The target is an acetyltransferase from Bacilli: MMIIHPLAPYRQQVVPLFQRLWGATDMVVSSGQYDIRNLDGFVAVVEQQIVGVLSYVIKPDELEIISLDSLRPNQGIGSQLMHAAEQLVQEQQLQRIAVITTNDNLHALAFYQKRGYQIRAVFPDAVAKARAIKPEIPLVAENGLLIRDELQLAKKIQE

We start from this 84-residue minibinder: MYYGRNERFFRLYQALLEEGNLTPEQFADRILEKAEENGDEREDYEAALSVLEVYADTVLGLTEEEKERIEEVLEELEEKIREQ

Co-folded model of the target and the binder:
Amino acid sequence: MMIIHPLAPYRQQVVPLFQRLWGATDMVVSSGQYDIRNLDGFVAVVEQQIVGVLSYVIKPDELEIISLDSLRPNQGIGSQLMHAAEQLVQEQQLQRIAVITTNDNLHALAFYQKRGYQIRAVFPDAVAKARAIKPEIPLVAENGLLIRDELQLAKKIQE
Amino acid sequence: MYYGRNERFFRLYQALLEEGNLTPEQFADRILEKAEENGDEREDYEAALSVLEVYADTVLGLTEEEKERIEEVLEELEEKIREQ
């Protein structure tokens, strides 16, 4: 039913999708600057349709998730993509998996914490730097919170 | 505003997926019908256009005939937007 594939064979579909959804292919967070055109990742496919994308970069001791997107809410797409990333961490004998989200994204904060991720670092006012590059990033989220800070969450995979 | 994402977009996308088992051509035809049913306003056609564009980017293995039908409906949606 849902099948998780490596991203690379689907890059020709994923890159235009990212441009349409986000207005750009690049992503700027406190940990670095990245571009979906160069990142490894996974795609979730259901009935010959891409329904989710996870992108990552591998660092010496950890895998960092750069983006996680789902086109269908509440169908376990994010969990399946996360499982694939965590399996890769084990296979590569990496210590941890990490991700950065923003202070306003309460759904993401709940999602990661329920899966054993813990806040490792806070970057106050970091979104201002991203907004200097991407002025279209709103000041206020739909839930009324300022979009201002970045939080890094991490999960140890190797004991 | 989000990066091209809004609640009208997701509500429409989900509604069509719940109809189930639509071919790409049926999806394109159905999205135009939904925009007219939902109010026949600029915002309805803009949401439908966005949904069909994302659908076309995400569906694997489209035939040339399916691509042509999708393009025809995209052009029709653009024309409806201009008429508003």
């Amino acid at each position: 039913m849902m099948i998780i594939h490596p991203l690379a064979p689907y890059r020709q579909q994923v890159v235009p999708l990212f441009q349409r959804l986000w207005g750009a292919t690049d992503m700027v967070v406190s940990s670095g600057q990245y571009d979906i055109r160069n990142l490894d990742g996974f795609v979730a496919v259901v009935e010959q349709q891409i329904v989710g994308v996870l992108s990552y970069v591998i660092k010496p001791d950890e895998l960092e998730i750069i983006s996680l997107d789902s086109l269908r809410p509440n169908q376990g797409i994010g969990s399946q993509l996360m499982h694939a990333a965590e399996q890769l961490v084990q296979e590569q004998q990496l210590q941890r998996i990490a991700v950065i989200t923003t202070n306003d994204n309460l759904h993401a904060l709940a999602f990661y914490q329920k899966r054993g991720y813990q806040i490792r670092a806070v970057f106050p006012d970091a979104v201002a730097k991203a907004r200097a590059i991407k002025p279209e990033i709103p000041l206020v989220a739909e839930n009324g919170l300022l979009i201002r800070d970045e939080l890094q969450l991490a999960k140890k995979i190797q004991e | 505003m989000y990066y091209g994402r809004n609640e009208r977009f997701f509500r429409l996308y989900q509604a069509l997926l719940e109809e189930g088992n639509l071919t790409p051509e049926q999806f394109a035809d159905r999205i135009l019908e939904k925009a007219e049913e939902n109010g026949d306003e600029r915002e309805d056609y803009e949401a439908a256009l966005s949904v069909l564009e994302v659908y076309a980017d995400t569906v694997l293995g489209l035939t040339e005939e399916e691509k042509e039908r999708i393009e025809e409906v995209l052009e029709e949606l653009e024309e409806k937007i201009r008429e508003q």

The site includes a target helix bearing Gln13, Pro16, Leu17, Arg20, Leu21 and Trp22, a strand bearing Gln49 and Ile50, and a loop from Leu71 to Pro73. The binder's third helix and the loop after it meet the helix and strand, while its first helix faces the target loop. Every structure and binding change we discuss is a computer prediction, with no measurement behind it.

## Candidate 1: position 13

Changing binder tyrosine 13 to asparagine gives a large predicted loss. The tyrosine hydrogen-bonds to target Gln49 and rests against Leu71. Asparagine may be too short to do the same, though the model cannot place this candidate reliably.

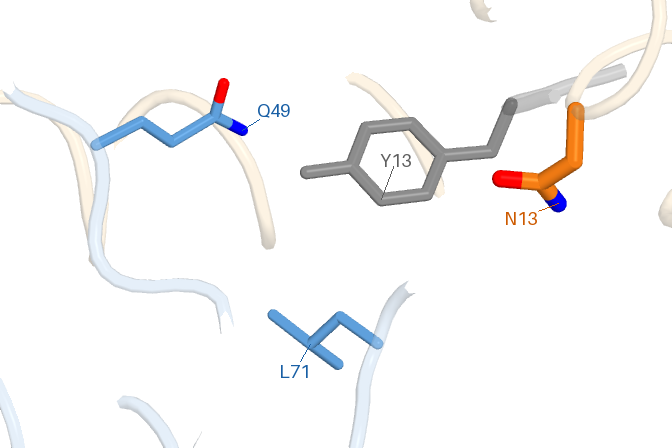
Tyrosine 13 to asparagine, overlaid on the earlier pose, with the old side chain gray, the new one orange and target Gln49 and Leu71 blue. In every panel, a dashed line is a polar contact in that particular model; the text follows the consensus of the predictions, so the two can differ.

## Candidate 2: position 53

With glutamate 53 to tryptophan, in the third helix, predicted affinity holds steady. The salt bridge to target Arg20 goes, but the ring still lies against that arginine, and binder Val54 picks up target Leu21. Nonpolar contact may offset the lost charge pair.

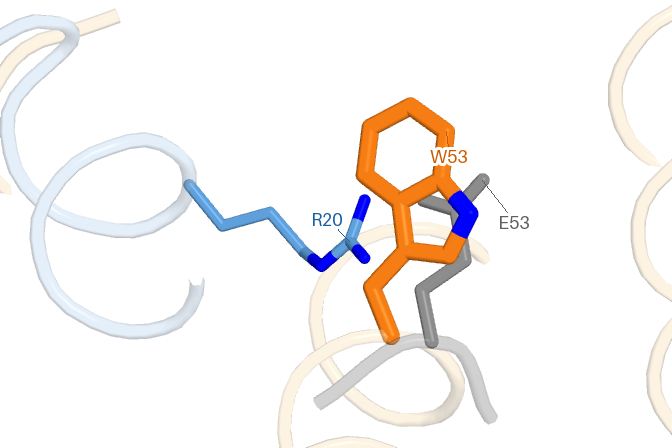
Glutamate 53 to tryptophan, beside target Arg20.

## Candidate 3: position 13

Tyrosine 13 to lysine leaves predicted affinity about the same. Lysine trades the tyrosine's contacts for a hydrogen bond to the backbone of target Leu71. This suggests that a long polar side chain can stand in for the ring.

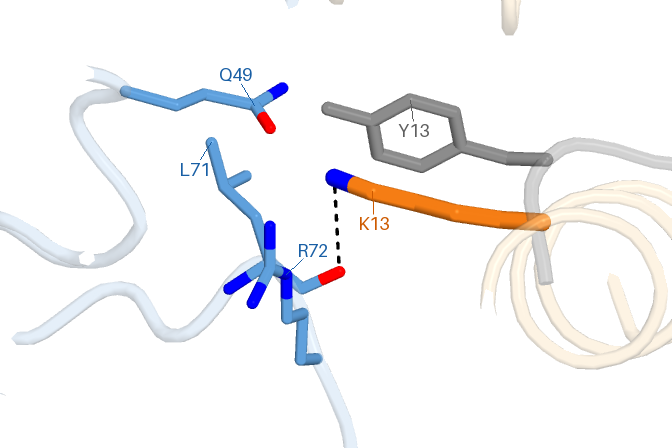
Tyrosine 13 to lysine, with target Gln49, Leu71 and Arg72.

## Candidate 4: position 4

Glycine 4 to arginine, in the binder's opening loop, brings no clear predicted change. Glycine has no lasting contact, and arginine only grazes target Glu142, so the opposite charges apparently contribute little.

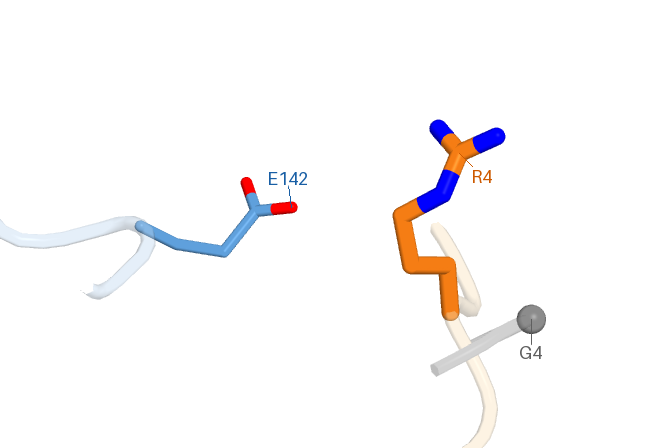
Glycine 4 to arginine near target Glu142, with the old binder overlaid on the new pose.

## Candidate 5: position 60

Predicted affinity decreases when we change leucine 60 to asparagine. Just past the third helix, the leucine nestles among target Tyr10, Gln13, Val45, Gln48 and Ile50, its backbone hydrogen-bonded to that of Gln48. The candidate has no dependable pose, but a polar amide probably suits this largely greasy pocket poorly.

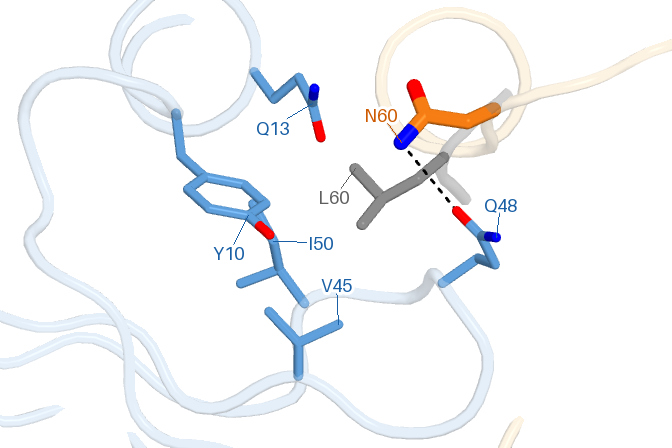
Leucine 60 to asparagine, among target Tyr10, Gln13, Val45, Gln48 and Ile50.

## Candidate 6: positions 3 and 49

Together, tyrosine 3 to serine and leucine 49 to lysine are predicted to be neutral. Serine gives up the tyrosine's contact with target Ile137, which seems dispensable. Position 49, in the third helix, makes no steady contact either way. The starting design is still the current lead.

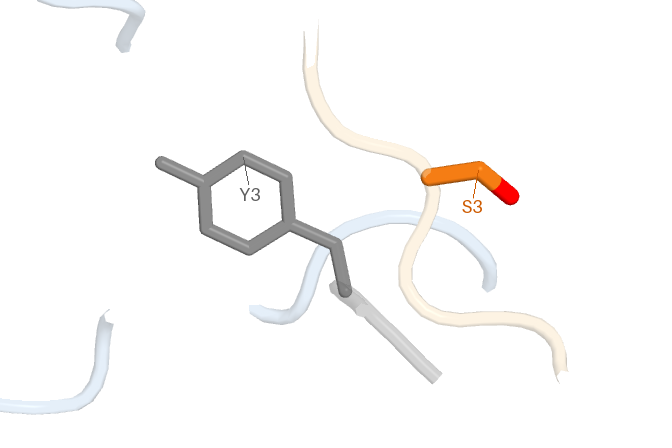
Tyrosine 3 to serine, with the old binder overlaid on the new pose and no target residue near enough to draw.

## Candidate 7: position 57

Aspartate 57 to isoleucine produces a large predicted gain. The aspartate, in the third helix, forms a salt bridge with target Arg20. Isoleucine instead fits against target Gln13, Pro16 and Leu17, while binder Val54 gains target Leu21. Covering this nonpolar patch is probably worth more than a charge pair that competes with water. This becomes the current lead.

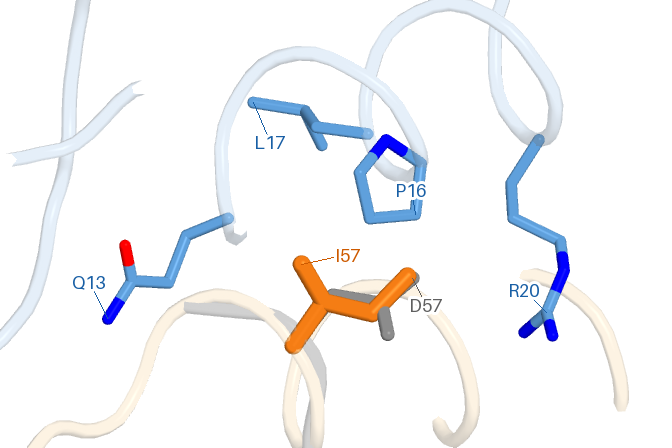
Aspartate 57 to isoleucine, with target Gln13, Pro16, Leu17 and Arg20.

## Candidate 8: position 13

With tyrosine 13 to isoleucine, predicted affinity decreases sharply. The position loses target Gln49 and Leu71, and the binder adopts a different pose. Like asparagine, isoleucine is shorter than tyrosine or lysine, so reach may matter more here than greasiness.

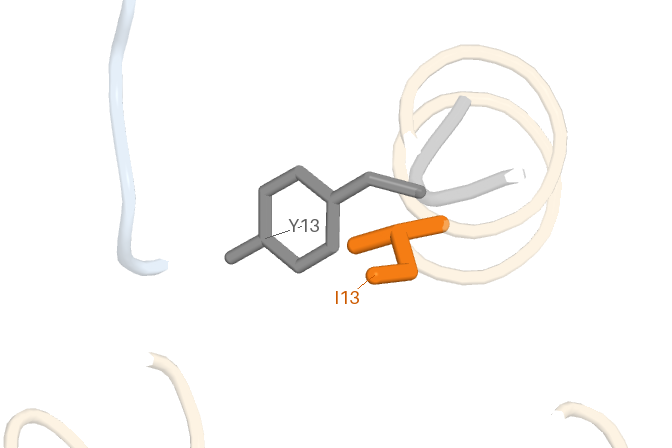
Tyrosine 13 to isoleucine, with the old binder overlaid on the new pose and no target residue within drawing range.

## Candidate 9: position 5

Arginine 5 to lysine makes little predicted difference. The charge stays, but the arginine's contact with target Trp22 disappears, suggesting that this loop contact adds little.

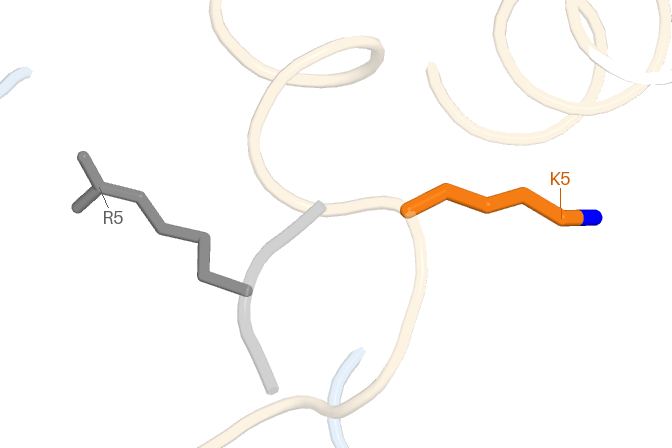
Arginine 5 to lysine, with the old binder overlaid on the new pose and no target residue close enough to show.

## Candidate 10: position 10

Predicted affinity stays level for phenylalanine 10 to tyrosine, in the first helix. Phenylalanine brushes target Ser70 and Leu71, and tyrosine meets Trp22 and Ser70 just as lightly. The added hydroxyl appears to find no partner.

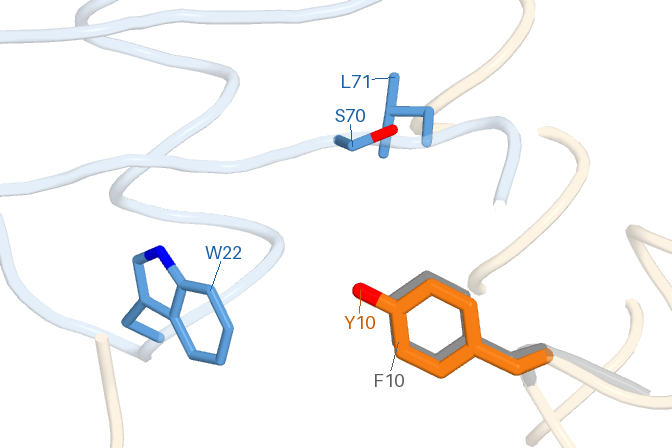
Phenylalanine 10 to tyrosine, with target Trp22, Ser70 and Leu71.

## Candidate 11: position 10

Phenylalanine 10 to tryptophan increases predicted affinity. Glancing contacts give way to close packing against target Leu21 and Leu71, although binder Val54 loses target Leu17. The larger ring plausibly spans a gap that phenylalanine and tyrosine leave open. We carry it forward alongside Ile57.

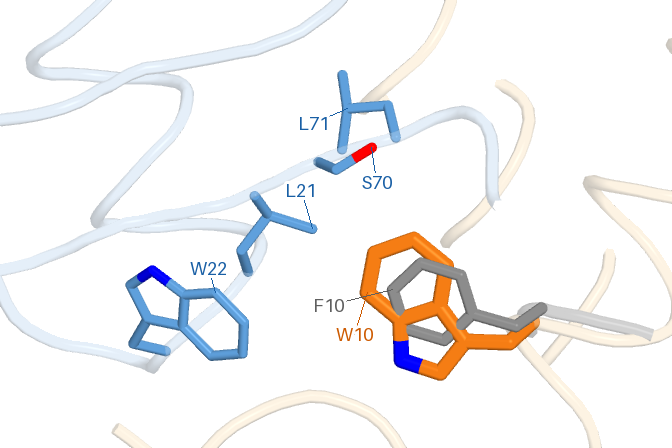
Phenylalanine 10 to tryptophan, with target Leu21, Trp22, Ser70 and Leu71.

## Candidate 12: positions 4 and 5

Glycine 4 to alanine with arginine 5 to alanine leaves the prediction essentially unchanged. In the current lead, Gly4 skims target Leu21 and Trp22, while Arg5 leans on Leu21 and hydrogen-bonds to the backbone of target Arg20. The alanines merely graze Trp22, so the binder's arginine again looks expendable.

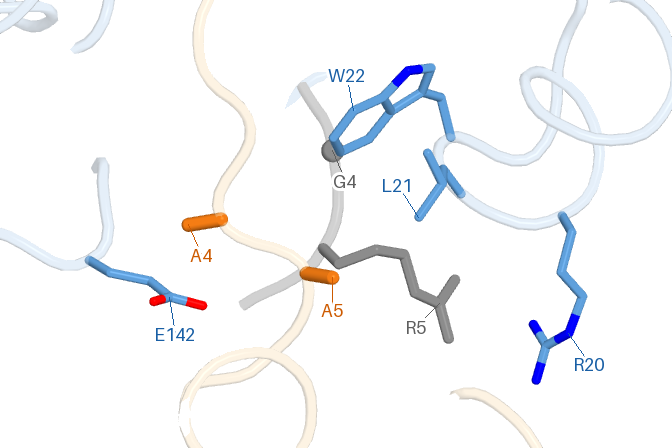
Glycine 4 to alanine and arginine 5 to alanine, with target Arg20, Leu21, Trp22 and Glu142.

## Candidate 13: positions 5 and 13

Pairing arginine 5 to leucine with tyrosine 13 to glutamine yields a large predicted gain. Leucine drops the arginine's hydrogen bond and only brushes target Arg20 and Leu21. Glutamine replaces the tyrosine's packing against target Leu71 with a hydrogen bond to its backbone, much as lysine does.

The pose also shifts. Binder Met1 reaches target Glu142, and binder Tyr2 settles against target Leu21 and Trp22, while binder Phe9, Trp10 and Val54 all leave Leu21. The reseated opening loop may explain the gain, but we cannot credit either substitution alone. Both enter the current lead.

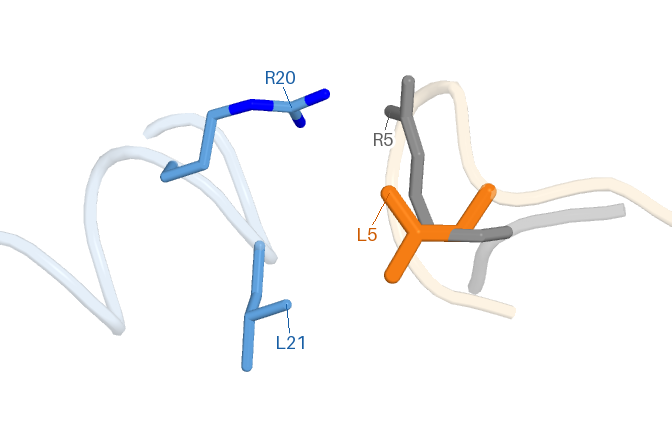
Arginine 5 to leucine near target Arg20 and Leu21, with the old binder overlaid on the new pose.

## Candidate 14: position 1

For methionine 1 to glutamate, predicted affinity hardly moves. Both side chains lie against target Glu142. Glutamate adds a hydrogen bond to its backbone but also brings like charges together, and these effects may cancel.

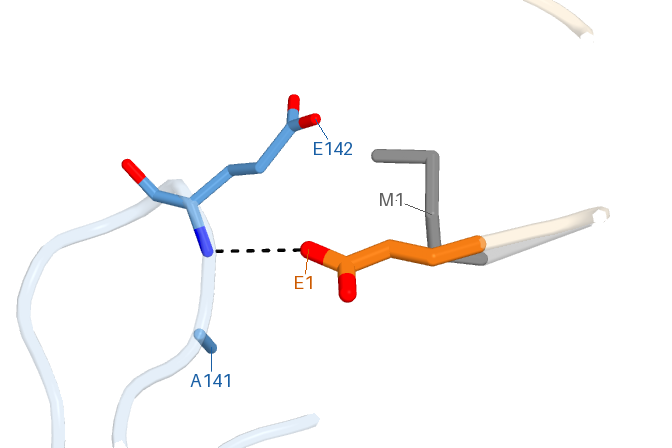
Methionine 1 to glutamate, with target Ala141 and Glu142.

## Candidate 15: positions 1 and 55

Methionine 1 to tyrosine with tyrosine 55 to glutamine gives a predicted loss. Position 1 leaves target Glu142 for a faint contact with Trp22, while position 55, in the third helix, goes from grazing target Gln49 to hydrogen-bonding with it. Binder Tyr3 gains target Trp22, but binder Tyr2 loses its hydrogen bond to the backbone of target Ser70. A disturbed opening loop could be responsible, though neither substitution is tested alone.

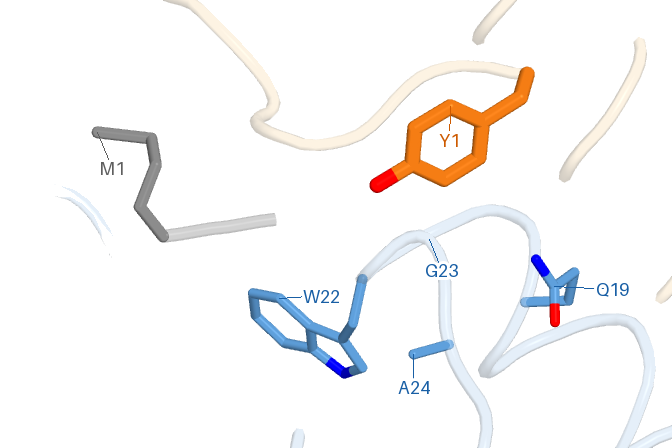
Methionine 1 to tyrosine near target Gln19, Trp22, Gly23 and Ala24, with the old binder overlaid on the new pose.

## Candidate 16: position 10

Tryptophan 10 to arginine greatly decreases predicted affinity. The tryptophan now rests on target Leu71 and Pro73, where arginine finds no stable contact. Binder Leu5 gains target Leu21, but binder Met1 loses Glu142, and binder Tyr2 loses Leu21 and a hydrogen bond to target Asp69. The ring probably both covers nonpolar surface and steadies the opening loop.

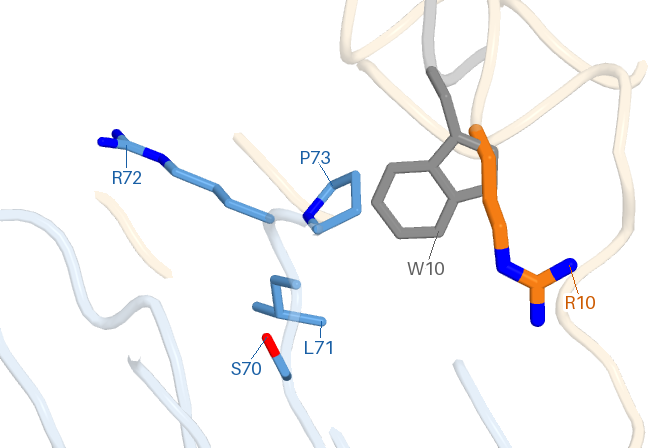
Tryptophan 10 to arginine, with target Ser70, Leu71, Arg72 and Pro73.

## Candidate 17: position 58

Changing threonine 58 to valine, at the end of the third helix, brings a predicted loss. Valine has a similar shape and keeps the packing against target Leu17 and Ile50, along with the backbone pairing to Ile50. It lacks the hydroxyl, however, and the hydrogen bond to target Gln49 disappears. That is the likely cost, though binder Val54 also loses target Leu71.

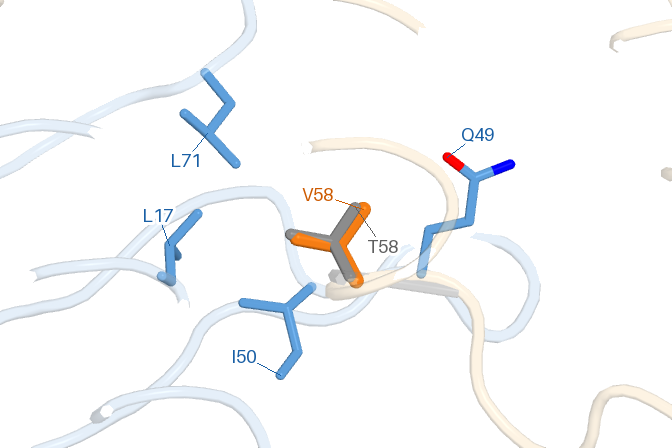
Threonine 58 to valine, with target Leu17, Gln49, Ile50 and Leu71.

## What the predictions favor

The best design overall is candidate 13, a large predicted gain over the start with a confidently modelled interface. It carries Leu5, Trp10, Gln13 and Ile57.

Here is its sequence: MYYGLNERFWRLQQALLEEGNLTPEQFADRILEKAEENGDEREDYEAALSVLEVYAITVLGLTEEEKERIEEVLEELEEKIREQ

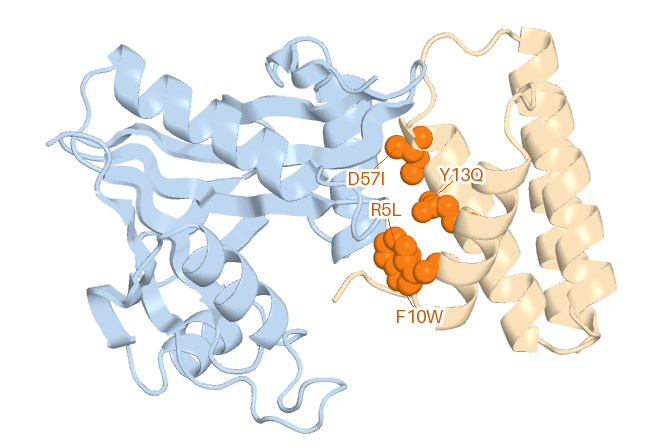
The whole final complex, with the target pale blue, the binder pale orange and side chains that differ from the start as orange spheres.

So what does this target want? The predictions favor nonpolar side chains over its greasy patches: binder Ile57 against target Pro16 and Leu17, binder Leu60 beside target Tyr10 and Ile50, and binder Trp10 over target Leu71 and Pro73. At binder position 58 they favor threonine, which combines packing with a hydrogen bond to target Gln49, while the backbones of positions 58 and 60 pair with target Ile50 and Gln48.

Binder position 13 appears to need enough reach to meet target Leu71, as tyrosine, lysine and glutamine have. The best design pairs that glutamine with Leu5 and seats its Tyr2 against target Leu21 and Trp22.

The predictions disfavor asparagine or isoleucine at binder position 13, arginine at 10, aspartate at 57, valine at 58 and asparagine at 60. They also suggest caution about disturbing the opening loop once it is seated.